# Reading the interface between a minibinder and a cytochrome P460 domain

The target is a cytochrome P460 domain-containing protein from Thermaceae, and the sequence here may be just one domain of it. The binder is a 93-residue minibinder.

Target sequence: MRSKAAVGLLALGLGVLAQEGFPYPEGFRFWTHVKSMEIQRGHPLYEAFGGLHHIYANPQALAGYLSGKRAFPEGSVIVFDLLEARAEGQALVEGPRKLIGVMVKDSRRYPETEGWGYYAFGADGKPLAIDPKACHACHQGAANTDFVFSAFRP

Starting binder sequence: ELKMSPITFPVEDGETLTFGNAKPLENGDYVFPAMLIPEDGSDNPSKIRTLIWKADKEELIYKYFEFDGENYNLIKEKKVKRTLKELEKMVKR

The site on the target combines two main stretches of helix and loop, H43 to F49 and A129 to F149. At the start, binder I48, T50, F65 and Y72 gather around target P44, while binder M4 and P6 reach target I130 and A134.

All structures and outcomes here are computed predictions, with no experiment behind them. Each step modifies the best design so far, and its replacements carry forward only if they improve on it.

## Step 1: N44R and F65L

Is the variant with N44R and F65L likely to gain or lose affinity for the target?

Prediction: likely to lose affinity.

Binder N44, in a loop, only grazes target M37, while F65 on strand 5 rests against target P44. The variant cannot be placed reliably on the target. Aromatic rings stack well on proline, so losing the ring is a plausible cause, but the two replacements are not tested separately.

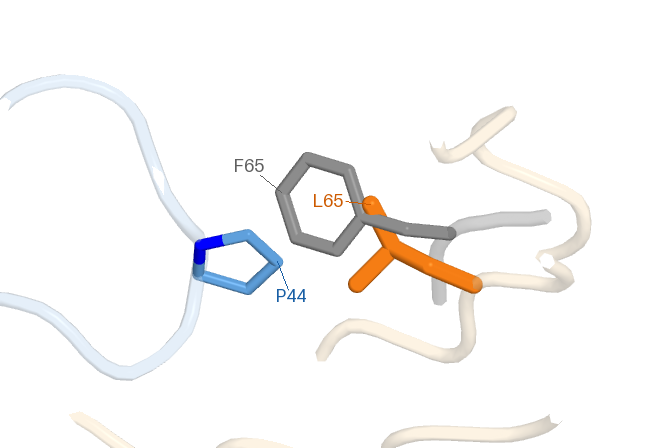
Binder F65L beside target P44, with the old side chain in gray, the new one in orange and the target in blue. Dashes in these pictures mark polar contacts in a single prediction; the description keeps to bonds found in a majority of the models.

## Step 2: S42D

With S42D, is predicted binding tightened or loosened?

Prediction: seemingly neither.

Neither serine nor aspartate holds a steady contact with the target from this binder loop, so the added charge probably has little to act on. The starting design stays.

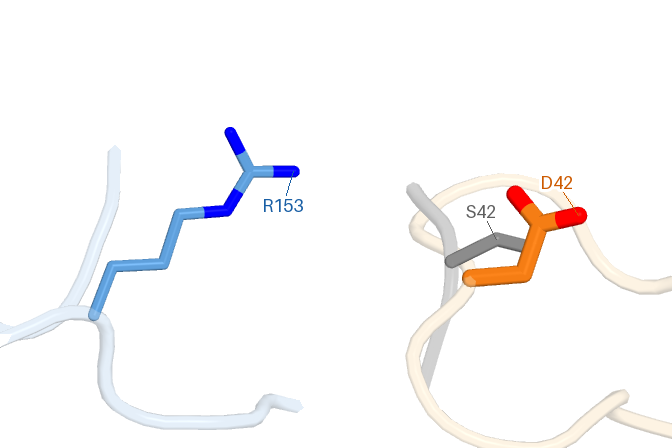
Binder S42D, shown with target R153.

## Step 3: E39R

Would E39R be expected to hurt how this binder sticks?

Prediction: no, likely no real effect.

Binder E39, in a loop, brushes target N144, and arginine finds no lasting partner. The binder shifts, gaining contacts such as a hydrogen bond from its N21 to target D131 and losing others, such as one from its K23 to the backbone of target A48. These changes may cancel, and the replacement is dropped.

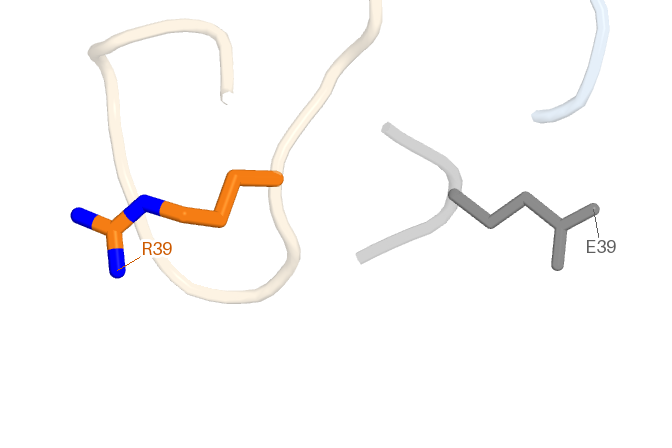
Binder E39R, with the old binder laid onto the new pose and no target residue near enough to draw.

## Step 4: Y72S

Is Y72S likely to raise or lower affinity?

Prediction: likely to lower it.

Binder Y72, on strand 6, lies against target H43 and P44. With serine, no dependable binding arrangement emerges. So short a side chain presumably cannot cover the surface that the tyrosine ring does.

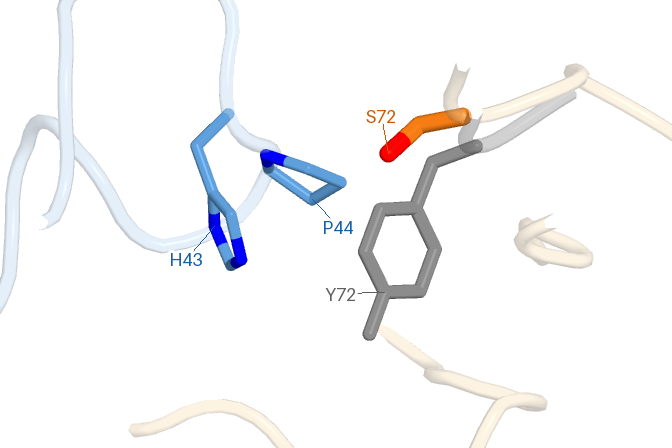
Binder Y72S by target H43 and P44, with the variant laid onto the earlier design's pose.

## Step 5: N21F and P33F

With N21F and P33F together, does modelled binding tighten or loosen?

Prediction: it tightens, by the look of it.

On binder strand 2, N21 touches target A134, whereas F21 meets target A48. On strand 3, P33 touches only target F49, whereas F33 reaches L45, A48, F49 and C138, bridging both stretches of the site.

Elsewhere, binder P6 gains target K133, binder M35 gains target C138, and binder I37 forms a backbone-to-backbone hydrogen bond with target G141, although binder V31 leaves target A48. More buried nonpolar surface probably helps, but neither replacement can take the credit alone. Both enter the best design so far.

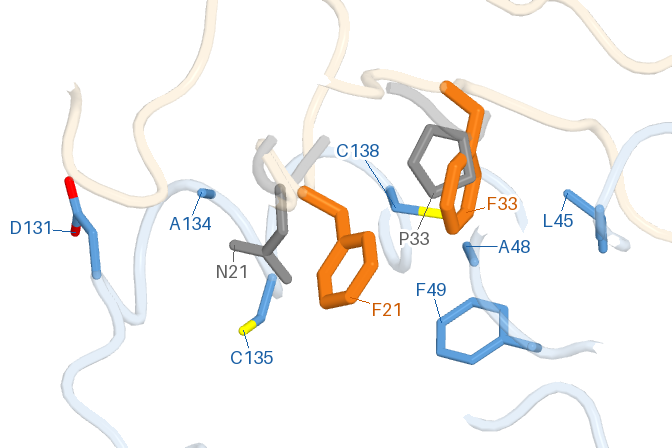
Binder N21F and P33F among target residues including L45, A48, F49, A134 and C138.

## Step 6: I48L

Would I48L hurt the binder's predicted grip?

Prediction: yes, it is expected to hurt.

On binder strand 4, isoleucine and leucine both contact target P44 and L45, but in the variant binder M35 loses its contact with target L45. The two side chains are the same size and branch at different points, which suggests that exact shape matters here.

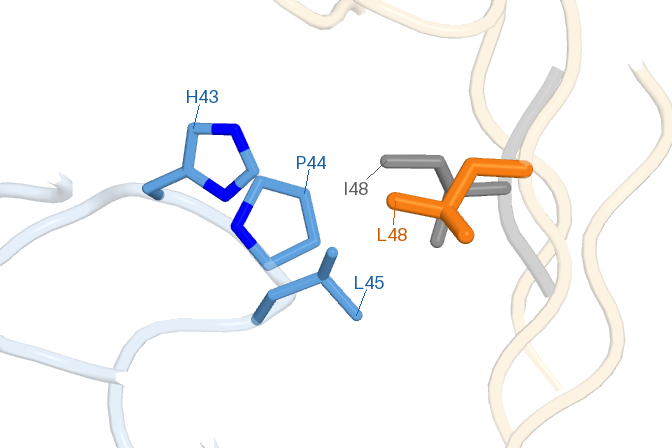
Binder I48L next to target H43, P44 and L45.

## Step 7: I48W

Is the I48W variant likely to gain affinity or lose it?

Prediction: likely to lose a great deal.

Binder I48 fits against target P44 and L45, while the tryptophan variant has no trustworthy placement. Its double ring may be too bulky for a space that seems sensitive even to branching. Isoleucine stays.

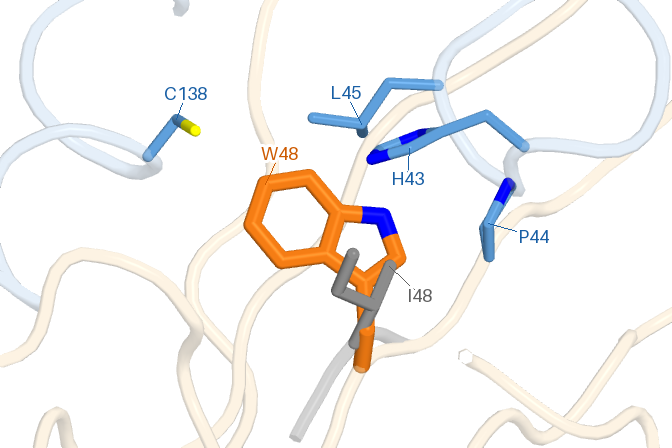
Binder I48W near target H43, P44, L45 and C138, with the variant laid onto the earlier design's pose.

## Step 8: S46P

With S46P, is computed binding tighter or looser?

Prediction: tighter, it appears.

Neither residue at this binder loop position keeps in contact with the target, and a salt bridge between binder D43 and target K35 disappears. The contacts therefore do not explain the gain. Proline restricts the backbone and might steady a useful loop shape, though that is conjecture. S46P joins the best design so far.

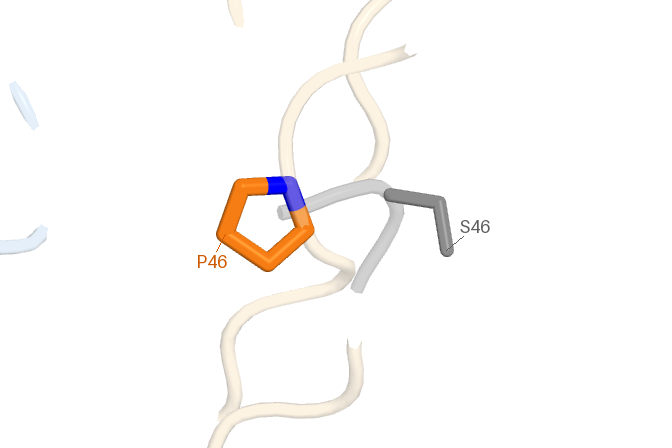
Binder S46P, with no target residue close enough to show.

## Step 9: F33Y

Would F33Y be expected to weaken the binder's hold?

Prediction: no, it should actually help.

Binder F33 lies against target L45, A48 and F49. Tyrosine keeps that packing and adds hydrogen bonds to the backbone of target L45 and A48. The hydroxyl is the only chemical difference, so the gain probably comes from pairing it with polar backbone atoms beside a nonpolar patch. The best design so far now carries Y33.

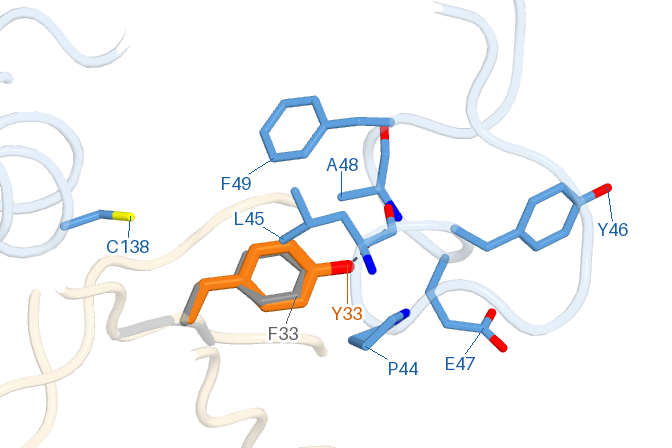
Binder F33Y with target P44 through F49 and C138.

## Step 10: Y33K and F65L

Is affinity likely to rise or fall with Y33K and F65L?

Prediction: likely to fall sharply.

The binder gives up both the tyrosine that packs and hydrogen bonds around target L45 and A48 and the ring resting on target P44. No convincing complex results. Lysine's charge probably suits the nonpolar patch poorly, but F65L, also present in step 1, may share the blame.

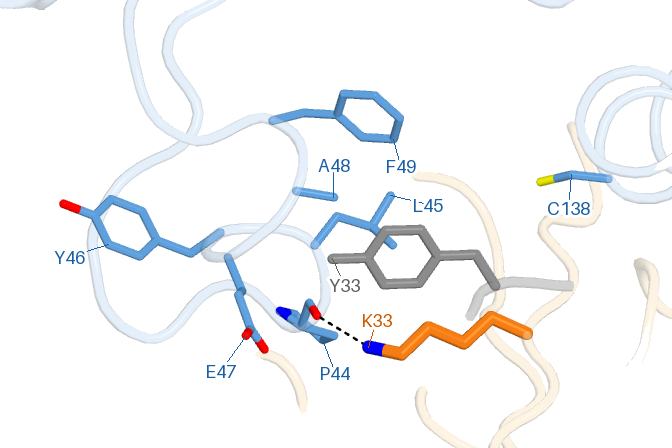
Binder Y33K with target P44 through F49 and C138.

## Step 11: L25N and Y33I

With L25N and Y33I, is predicted binding tightened or loosened?

Prediction: loosened, by the look of it.

On binder strand 2, L25 leans on target E47, and N25 hydrogen bonds to it instead. Binder I33 touches target L45, F49 and C138 but lacks tyrosine's backbone hydrogen bonds and its packing against A48. Those losses may outweigh the new bond, although the two effects cannot be separated.

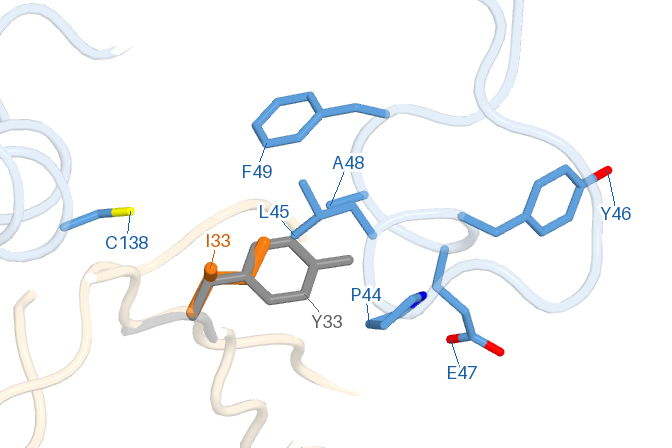
Binder Y33I with target P44 through F49 and C138.

## Step 12: G20V

Would G20V hurt how well the binder is predicted to stick?

Prediction: yes, it should hurt badly.

Binder G20, on strand 2, just skims target A134, A137 and C138. Valine presses against these same residues, but binder P6 loses target K133 and A137, and binder K23 loses target A48. The added side chain seems to act as a wedge against the target helix, making local contact at the expense of the wider fit.

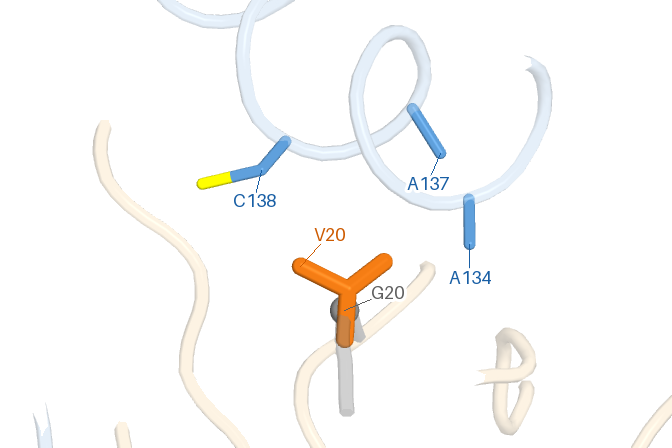
Binder G20V facing target A134, A137 and C138, with the old binder laid onto the new pose.

## Step 13: K23E and M35K

Is the variant with K23E and M35K likely to gain or lose affinity?

Prediction: likely to lose heavily.

Binder K23, on strand 2, touches target A48, and binder M35, on strand 3, nestles among target L45, C138 and F149. The variant's position on the target is uncertain. Burying lysine among those nonpolar residues is probably costly, and the new glutamate might be repelled by nearby target E47. Either or both could be responsible.

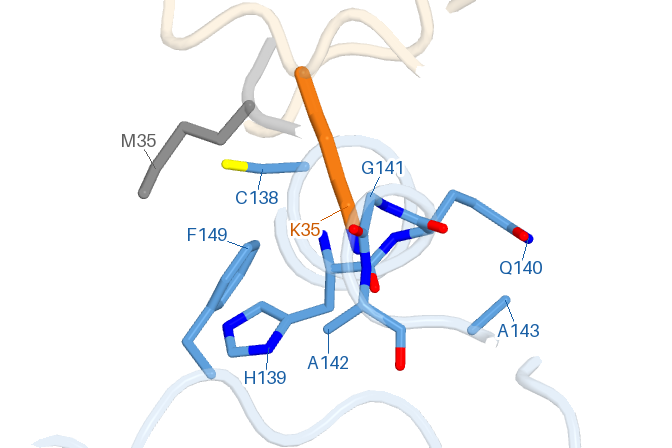
Binder M35K near target C138 through A143 and F149, with the variant laid onto the earlier design's pose.

## Step 14: F21Y and I48M

Do F21Y and I48M tighten or loosen modelled binding?

Prediction: they appear to loosen it greatly.

In the best design so far, binder F21 only grazes target A134, while binder I48 sits against target P44 and L45. The variant yields no reliable arrangement to inspect. A poor fit for methionine would agree with steps 6 and 7, but the added hydroxyl at binder position 21 cannot be ruled out.

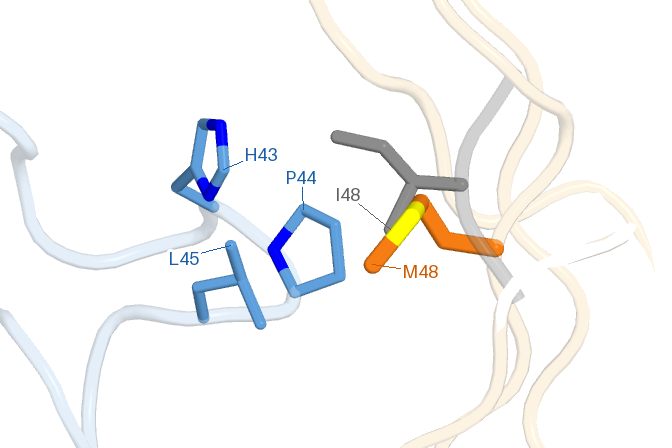
Binder I48M beside target H43, P44 and L45.

## Step 15: G20L

Would G20L be expected to harm binding?

Prediction: yes, and severely.

Binder G20 lightly touches target A134, A137 and C138, and with leucine there the binder finds no credible placement. Together with the valine result, this suggests that the strand passes too close to the helix to admit a bulky side chain.

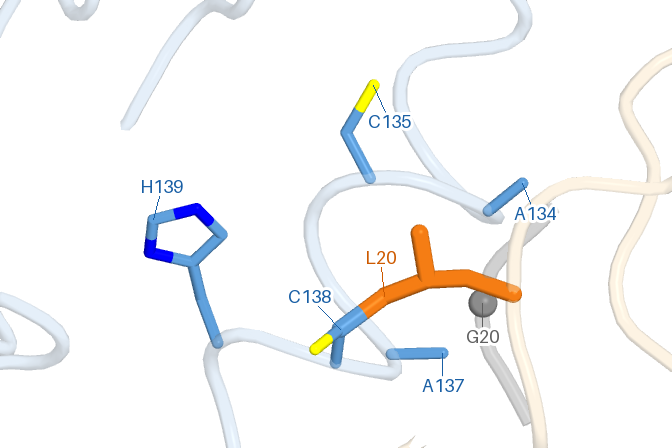
Binder G20L with target residues including A134, A137 and C138.

## Step 16: E39M

Is E39M likely to add affinity or cost it?

Prediction: likely to cost a lot.

Glutamate and methionine both merely brush target N144 from this binder loop. Farther off, binder Y33 loses its hydrogen bond to the backbone of target L45 and its packing against F49. The local contacts do not explain why. Loss of negative charge alone is a doubtful reason, since arginine is tolerated in step 3, albeit in an earlier design.

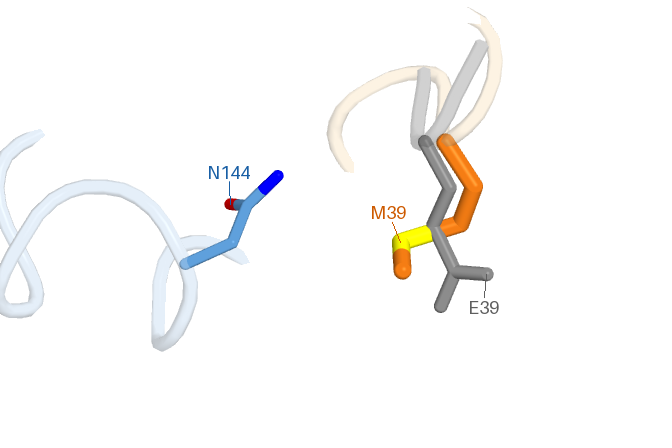
Binder E39M near target N144.

## Step 17: F19V

With F19V, is predicted binding tightened or loosened?

Prediction: much loosened, it seems.

Binder F19, on strand 2, makes only glancing contact with target A137, yet the valine variant cannot be positioned with confidence. That contact hardly accounts for the loss. The ring may instead support the binder's own fold.

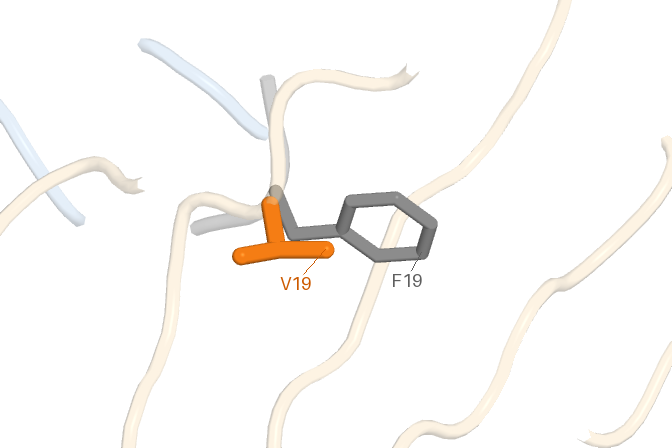
Binder F19V, with no target residue near enough to draw.

## What this target wants from a binder

The best design overall comes from step 9. It carries N21F, P33Y and S46P relative to the start and is predicted to bind far better, with a confidently modelled interface.

Final binder sequence: ELKMSPITFPVEDGETLTFGFAKPLENGDYVFYAMLIPEDGSDNPPKIRTLIWKADKEELIYKYFEFDGENYNLIKEKKVKRTLKELEKMVKR

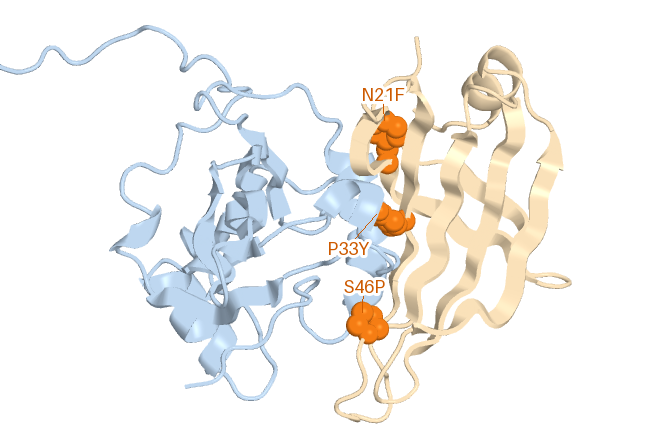
The whole final complex, with the target in pale blue, the binder in pale orange and side chains that differ from the start as orange spheres.

The predictions favor a largely nonpolar face with hydrogen bonds to the target's backbone. At binder position 33 they prefer tyrosine, which covers target L45, A48 and F49 and bonds to the backbone there. Around target P44, they favor isoleucine at binder position 48 and tyrosine at 72, alongside T50 and F65, though the case for F65 rests on paired replacements.

Toward the other stretch, the favored design sets the nonpolar binder M35 against target L45, C138 and F149, and pairs the backbone of binder I37 with target G141. Binder M4 and P6 extend the packing to target I130 and the helix that follows. With little or no direct contact, binder F19, G20, E39 and P46 also look worth keeping.

The predictions argue against bulk at binder position 20, reshaping 48, shrinking 19 or 72, methionine at 39 and, less certainly, lysine at 33 or 35. They favor new contacts that preserve the wider fit of the interface.